Redesigning a minibinder against a Cys-tRNA deacylase

The target is Cys-tRNA(Pro)/Cys-tRNA(Cys) deacylase from Lactobacillaceae.

Target sequence: MSKKKTKISKTLVEKMLDQQKIAYQSIIAPTVKDGDVDSLDTANFPQHTTTIYKTLVLKGTENAILVGVVPLDKHLSYKKLCQLSGDKKVHLLPLKDLEKTTGYVHGANTPIGIYDKLKVPIFYDQQANSEDEIIVSAGKVGRSVQIKVSDLVNITAGKFGDIAEEK

Starting binder sequence: MESQIEIEKKAIQIFEEYLEIVENIKDPEELIKEFKKIIKELKELLKGANPELAIEILRLIGAVEDDLNYLERRIKEGDEDFFFDFEEN

Backbone model:
Amino acid sequence: MSKKKTKISKTLVEKMLDQQKIAYQSIIAPTVKDGDVDSLDTANFPQHTTTIYKTLVLKGTENAILVGVVPLDKHLSYKKLCQLSGDKKVHLLPLKDLEKTTGYVHGANTPIGIYDKLKVPIFYDQQANSEDEIIVSAGKVGRSVQIKVSDLVNITAGKFGDIAEEK
Amino acid sequence: MESQIEIEKKAIQIFEEYLEIVENIKDPEELIKEFKKIIKELKELLKGANPELAIEILRLIGAVEDDLNYLERRIKEGDEDFFFDFEEN
């Protein structure tokens, strides 16, 4: 008896990357991946050395919305972000406003989708500048992409800076 | 031994509980206690997670840890806006 097959559609982020002919690897968690493995030819395990990054959305005194992208195992430094962005103060976008403002839910923020929608400043921690590829959310819980840092920064008009601190 | 789908469902349920906590609890000390509890519960699920599911769970843990850090910073600095979610007048 053949395995039950669940068709897996691409996220909006993956479709945007395809349209721009940017290479990436899809990473799919089990709920979405409970289908036939053959339908996942583009899905690969991340290399164990590939750093996962998280995306925080903020309000600032000068920038109505701005974004910080930092390693998952670190915290965003609000003071250092302010120094880079030119805001006197920044604070996290309230959770009640997050989805209506960005189109993404908490835990699935993506610099690619947020920039496409809002064209707001996106700042990447300097650690990313020393890496070939990183993993970011694909804008849906359980979905991520592994992508070259140079491509990611270019398509998001991103800027590097020292914006992280140890936990 | 739980399947990966069952582990993922539990992680999502814990995160949904977290979102309800953030929406409904206003006392900063109570929020900190609840956030730490949520983080612990999610970390227990990592023990059974395969690599792809671990990425998802780690991202959820990271989101709660960032919110906890922000809340603790606001309390320590004595900011008048020490609630986790800011409200407009």
């Amino acid at each position: 008896m053949s395995k039950k097959k669940t068709k897996i559609s691409k996220t909006l982020v993956e479709k945007m990357l395809d349209q721009q002919k940017i290479a990436y690897q899809s990473i799919i968690a089990p709920t979405v991946k409970d289908g036939d493995v053959d339908s996942l030819d583009t899905a690969n395990f991340p290399q164990h050395t590939t750093t996962i990054y998280k995306t925080l959305v903020l309000k600032g005194t000068e920038n109505a919305i701005l974004v910080g992208v930092v390693p998952l195992d670190k915290h965003l430094s609000y003071k250092k972000l302010c120094q880079l962005s030119g805001d006197k103060k920044v604070h996290l976008l309230p959770l009640k406003d997050l989805e209506k403002t960005t189109g993404y839910v908490h835990g699935a923020n993506t610099p690619i989708g947020i920039y496409d929608k809002l064209k707001v400043p996106i700042f990447y921690d300097q650690q990313a500048n020393s890496e070939d590829e990183i993993i970011v959310s694909a804008g849906k819980v359980g979905r991520s992409v592994q992508i070259k840092v140079s491509d990611l920064v270019n398509i998001t008009a991103g800027k590097f800076g020292d914006i992280a601190e140890e936990k | 031994m739980e399947s990966q789908i069952e582990i993922e469902k539990k992680a999502i349920q814990i995160f949904e509980e977290y979102l309800e906590i953030v929406e409904n609890i206003k006392d900063p000390e109570e929020l900190i206690k609840e956030f730490k509890k949520i983080i612990k519960e999610l970390k227990e699920l990592l023990k059974g997670a395969n690599p792809e599911l671990a990425i998802e769970i780690l991202r959820l843990i990271g989101a709660v840890e960032d919110d906890l850090n922000y809340l603790e910073r606001r309390i320590k600095e004595g900011d008048e806006d020490f609630f986790f979610d800011f409200e407009e007048n």

Nothing here is measured: all structures and outcomes are computed predictions.

1. Problem: The starting binder is our first working design. On its helix 3, E56 rests against target A29, V141 and G142, L58 grazes target L72, and A63 meets target H106. Do E56Q, L58Y and A63H together hurt or help predicted binding? Solution: They hurt badly and are dropped. The variant has no reliable placement on the target, so its contacts cannot show which substitution is responsible.

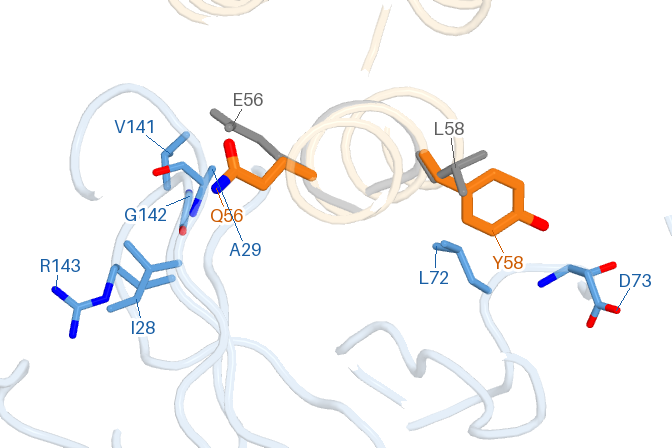
E56Q and L58Y overlaid on the earlier pose near target A29, L72 and V141, with old side chains gray, new ones orange and target residues blue. Throughout, dashed lines are the polar contacts of just the one model drawn; the description keeps to bonds found in a majority of the models.

2. Problem: Binder D66, on helix 3, forms a salt bridge with target K54, touches target L56 and hydrogen-bonds to target H75. How would D66S change the interaction? Solution: It is predicted to change little, and D66 stays. Serine keeps only a hydrogen bond to target K54, which suggests that a small polar group can stand in for the charge.

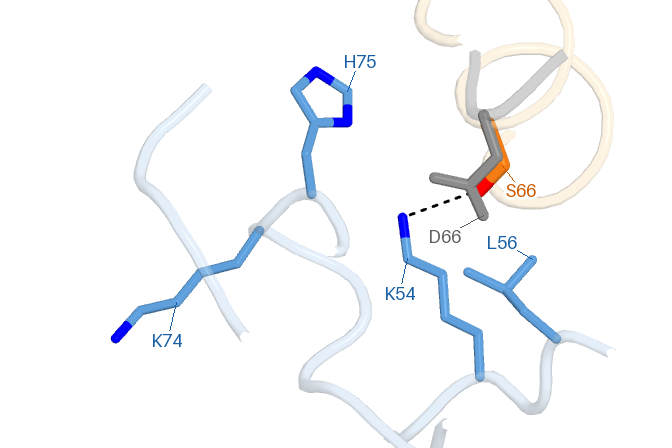
D66S beside target K54, L56 and H75.

3. Problem: Binder I5, on helix 1, touches target P30 and D34. The binder's loop residue N50 brushes target P30, and its helix 3 residue G62 just reaches target K54 and L72. What is the binding outcome of I5M, N50R and G62W? Solution: A large predicted reduction, so none is kept. No dependable complex emerges. Tryptophan may need more room than glycine leaves, but its effect is not isolated.

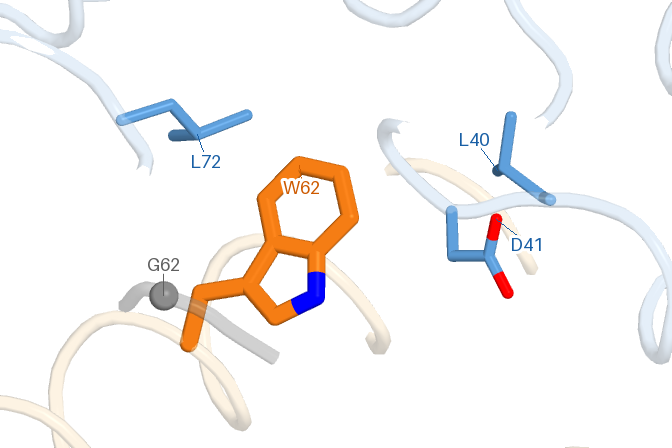
G62W near target L40, D41 and L72.

4. Problem: Binder F15 and L19, on helix 1, lie against target H106, and binder L53, on helix 3, against target P30. Do F15S, L19Q and L53F hurt or help? Solution: They greatly hurt predicted binding and are discarded. Binder S15 and F53 find no lasting partner, and Q19 only skims target L95 and K96. The binder shifts, its Q4 leaving target P30 and its E8 losing hydrogen bonds to target T31. Lost nonpolar packing is a plausible cause.

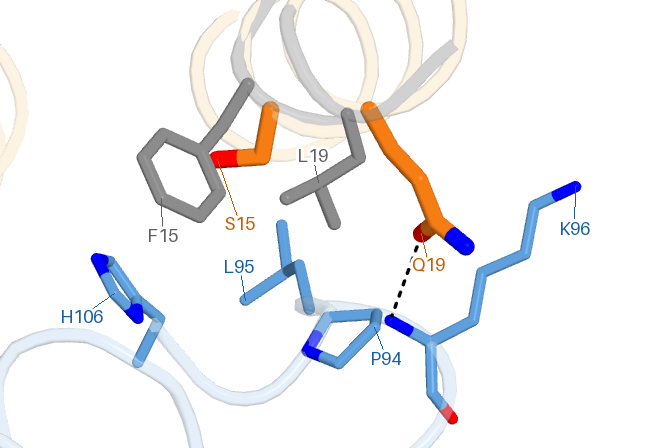
L19Q and F15S near target L95, K96 and H106, with the old binder overlaid on the new pose.

5. Problem: Binder L53 sits against the ring of target P30. How would L53M alone change the interaction? Solution: It would sharply weaken predicted binding, so leucine stays. Methionine hardly reaches that ring, the binder moves, and its E56 leaves target A29. Both side chains are nonpolar, so leucine's branched shape probably matters.

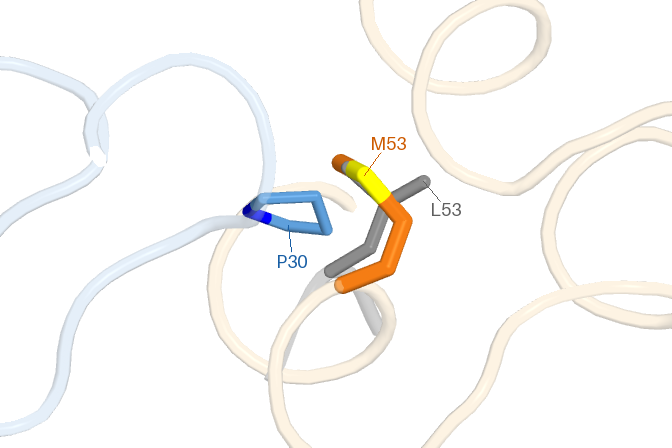
L53M beside target P30.

6. Problem: Binder L58 makes only glancing contact with target L72. What is the binding outcome of L58Y alone? Solution: A predicted reduction, and the working design stands. Tyrosine actually packs more fully against target L72, so the contacts do not explain the loss.

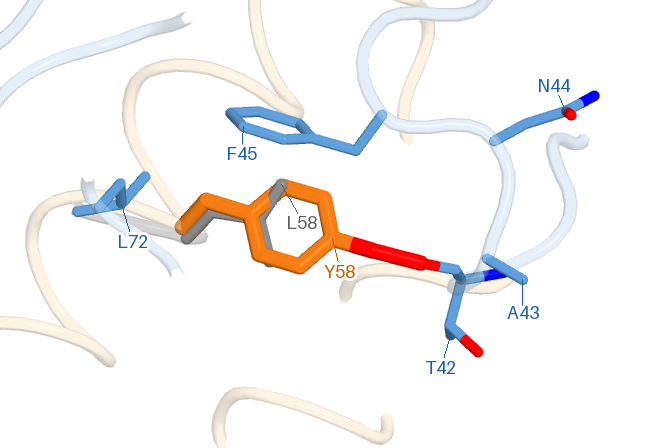
L58Y near target N44, F45 and L72.

7. Problem: Binder Y18, on helix 1, grazes target H106. On helix 3, binder E52 pairs with target K33 and touches target F45, while binder D66 engages target K54, L56 and H75. Do Y18Q, E52Y and D66Q hurt or help? Solution: They hurt predicted binding and are not kept. Binder Q18 meets target L95. Binder Y52 spreads over target I27, I28, L40, F45 and P46 and hydrogen-bonds to the target backbone, while binder Q66 hydrogen-bonds to target Y78 and the L76 backbone. These gains may fail to repay the lost salt bridges.

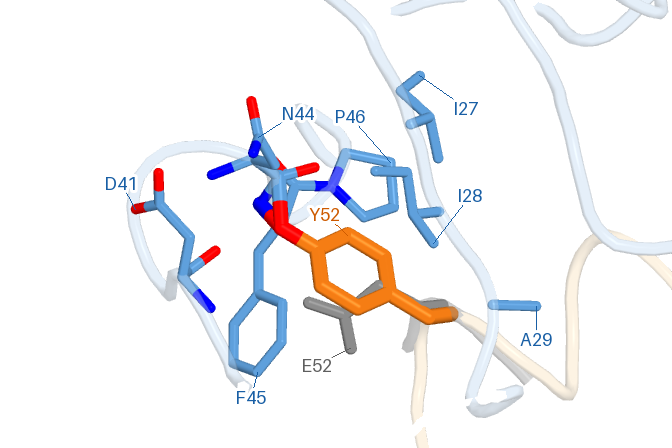
E52Y among target I27, I28, D41, F45 and P46.

8. Problem: Binder E52 contacts target K33 and F45, and binder E56 contacts target A29, V141 and G142. Binder D79, on helix 4, forms a salt bridge with target K89. How would E52P, E56M and D79E change the interaction? Solution: They would greatly weaken it in the prediction, and are dropped. Binder P52 meets target A29, M56 retains only target V141, and E79 has no stable partner. The binder slips, losing contacts with target P30, H91 and H106. No single substitution can be blamed.

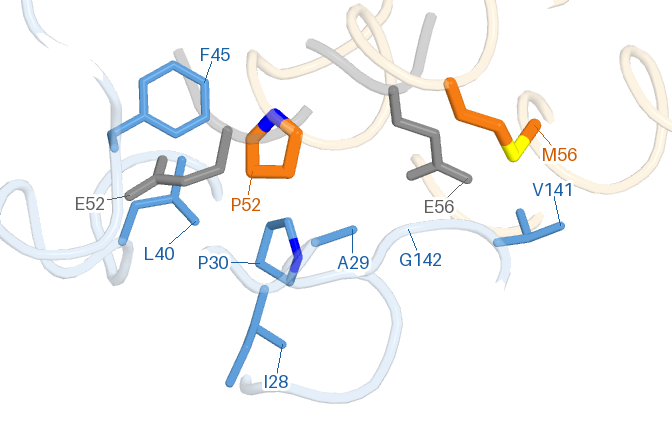
E52P and E56M near target A29, F45 and V141.

9. Problem: Binder Y18 lies just within reach of target H106. What is the binding outcome of Y18D? Solution: No meaningful predicted shift, and Y18 stays. Aspartate makes no persistent contact, suggesting that the ring contributes little at this edge of the interface.

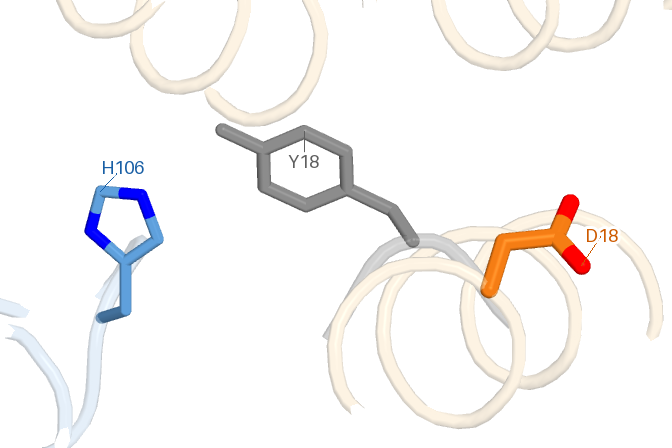
Y18D near target H106.

10. Problem: Binder E56 spans the target loops carrying A29, V141 and G142. Does E56S hurt or help? Solution: It severely hurts predicted binding and is rejected. Serine touches target V141 and hydrogen-bonds to the backbone of target G142, but the binder adopts a different pose. Glutamate's reach to target A29 may help set the orientation, though length seems insufficient, since methionine also lacks that contact in trial 8.

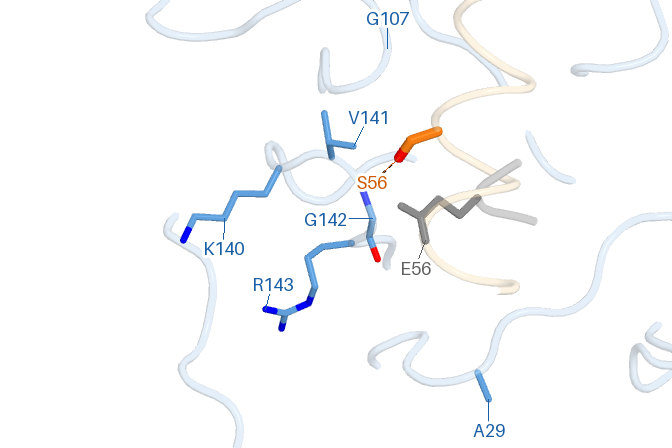
E56S near target A29, V141 and G142.

11. Problem: Binder D66 pairs with target K54 and contacts target L56 and H75. How would D66Q alone change the interaction? Solution: It is predicted to weaken greatly, so D66 remains. Glutamine hydrogen-bonds to target K54, Y78 and the L76 backbone. The binder shifts, parting its E56 from target A29 and its R73 from target Y78. Because serine is tolerated, lost charge alone is an unlikely cause. The longer neutral amide may instead draw the helix toward new partners.

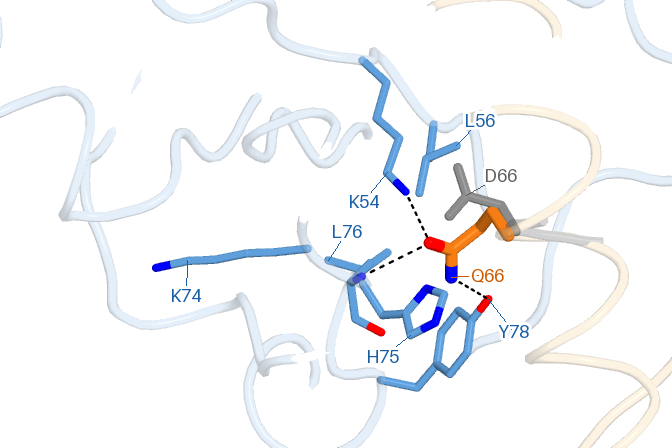
D66Q among target K54, L56, L76 and Y78.

12. Problem: Consider binder D66 again, against target K54, L56 and H75. What is the binding outcome of D66E? Solution: No meaningful change is predicted, and the working design stands. Glutamate preserves the salt bridge to target K54 and the hydrogen bond to target H75, and also bonds to the target L76 backbone. Extra length appears acceptable when the charge is retained.

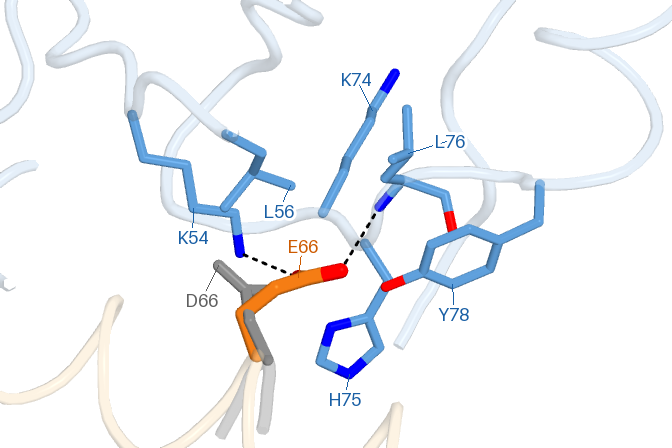
D66E among target K54, H75 and L76.

13. Problem: Binder R59, on helix 3, lies against target G107 and S137 and hydrogen-bonds to target S144. Does R59Q hurt or help? Solution: It helps predicted binding and enters the working design. Glutamine keeps the bond to target S144 and settles against target I52. Binder I55 gains target I135 and binder L58 closes on target L72, although binder P51 and E52 leave target F45. The shorter, neutral side chain probably lets the helix sit better on this nonpolar surface.

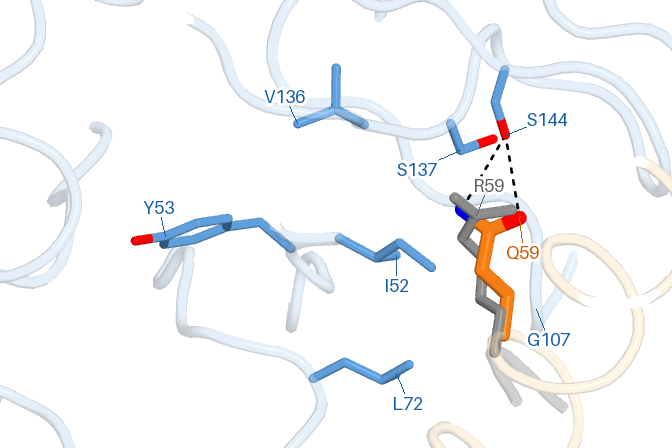
R59Q among target I52, G107, S137 and S144.

14. Problem: The methyl group of binder A63 faces target H106. How would A63F change the interaction? Solution: It would drastically weaken predicted binding, so alanine stays. The binder can no longer be placed with confidence. A ring probably does not fit here, which is also consistent with the variant containing A63H in trial 1.

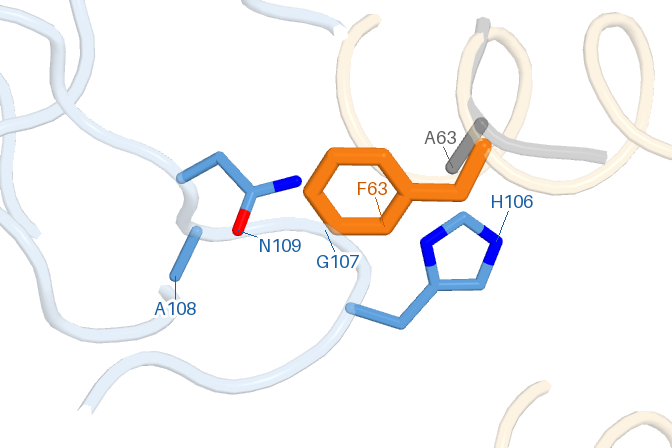
A63F overlaid on the earlier pose beside target H106, G107 and A108.

15. Problem: Binder E8, on helix 1, now touches target P30. On helix 3, binder L60 skims target G107 and V141, while binder Y70 nestles among target Y78, H91 and L92, hydrogen-bonding to that histidine. What is the binding outcome of E8A, L60A and Y70W? Solution: A large predicted reduction, and all are discarded. Binder A8 still touches target P30, while binder A60 makes no lasting contact. Binder W70 adds target V90 but loses the hydrogen bond, and the pose moves. The bulkier ring or the missing leucine could contribute, but neither is tested alone.

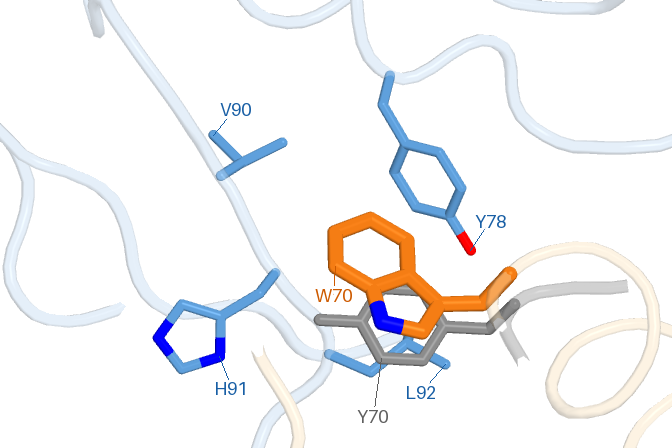
Y70W among target Y78, V90, H91 and L92.

16. Problem: On helix 3, binder L58 meets target L72 and binder N69 meets target H75. Binder E88, in the terminal loop, brushes target K96. Do L58I, N69T and E88W hurt or help? Solution: They greatly hurt predicted binding and are dropped. There is no trustworthy pose to inspect. Isoleucine and threonine branch close to the backbone and might disturb helix 3, but that is conjecture.

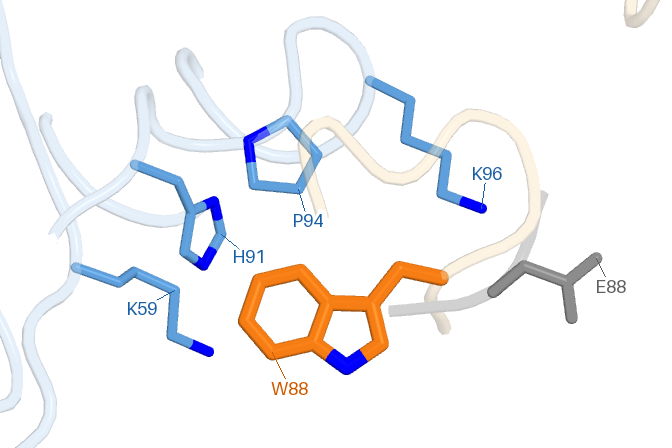
E88W near target H91, P94 and K96.

17. Problem: Binder E65, on helix 3, forms a salt bridge with K167, the target's last residue. How would E65N change the interaction? Solution: It would severely weaken predicted binding, so E65 stays. No convincing complex is found. Asparagine is shorter and uncharged, so the lost ion pair is a likely cause, though its poorer fit to a helix may also matter.

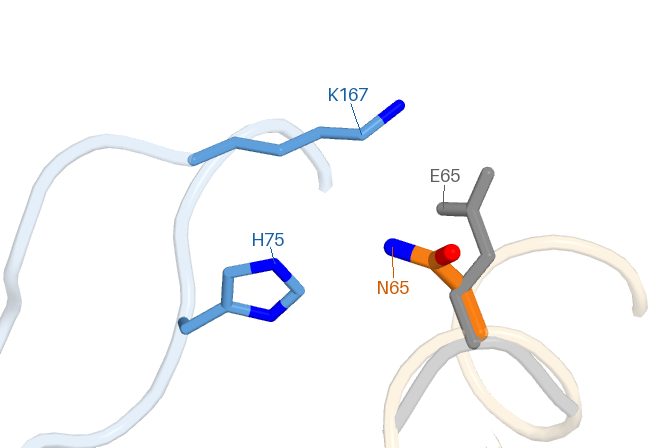
E65N near target H75 and K167.

18. Problem: Binder I5 now rests on target P30 and binder E52 on target I27, while binder F82, on helix 4, has no regular target partner. What is the binding outcome of I5E, E52P and F82L? Solution: A predicted improvement, and all three join the working design. Binder E5 meets target V32 and P52 meets target A29, while binder L82 stays off the interface. Binder P51 and I55 gain target F45 and binder L58 gains target I52, although binder D66 loses its hydrogen bond to target H75. Proline often suits the start of a helix and may help seat helix 3. It also appears in the poorer variant of trial 8, however, so the credit belongs to the combination.

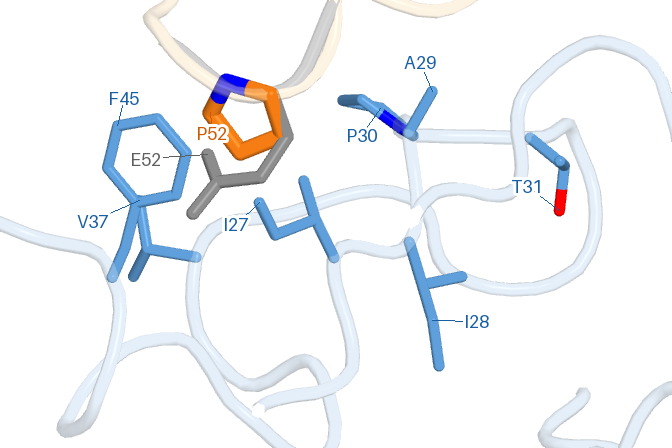
E52P near target I27, A29, P30 and F45.

The best design overall carries I5E, E52P, R59Q and F82L. Its modelled interface is confident, and it is predicted to bind far better than the starting binder.

Final sequence: MESQEEIEKKAIQIFEEYLEIVENIKDPEELIKEFKKIIKELKELLKGANPPLAIEILQLIGAVEDDLNYLERRIKEGDEDLFFDFEEN

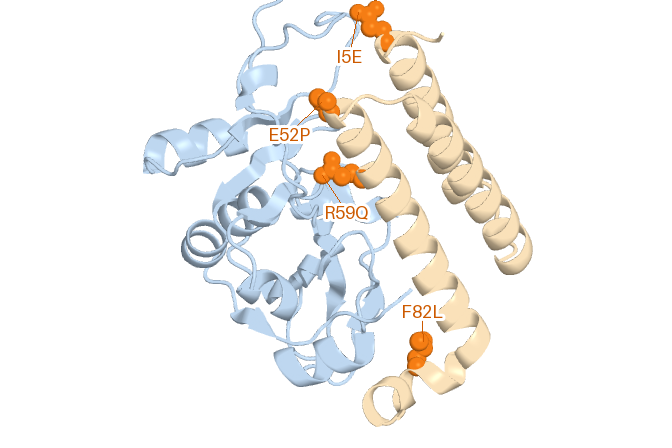
The final complex, with the target pale blue, the binder pale orange and side chains that differ from the start as orange spheres.

The predictions favor a binder whose helix 3 carries the interface. Near its start, nonpolar P51, P52, L53, I55 and L58 cover target I27, A29, P30, F45, I52, L72 and I135, with leucine preferred at binder positions 53 and 58. Binder E56 spans target A29, V141 and G142. Binder position 59 does better with glutamine than arginine beside target S144, and position 63 favors a small side chain against target H106.

Farther along, the predictions favor binder E65 opposite target K167, and an acid or a small serine at binder position 66 opposite target K54. Binder Y70 against target Y78, H91 and L92, and binder F15 against target H106, seem worth keeping, though neither is changed alone. The changes to avoid are rings at binder positions 58 and 63, methionine at 53, serine at 56, asparagine at 65 and glutamine at 66. Every variant that displaces the binder fares much worse in the predictions, even when it makes new contacts.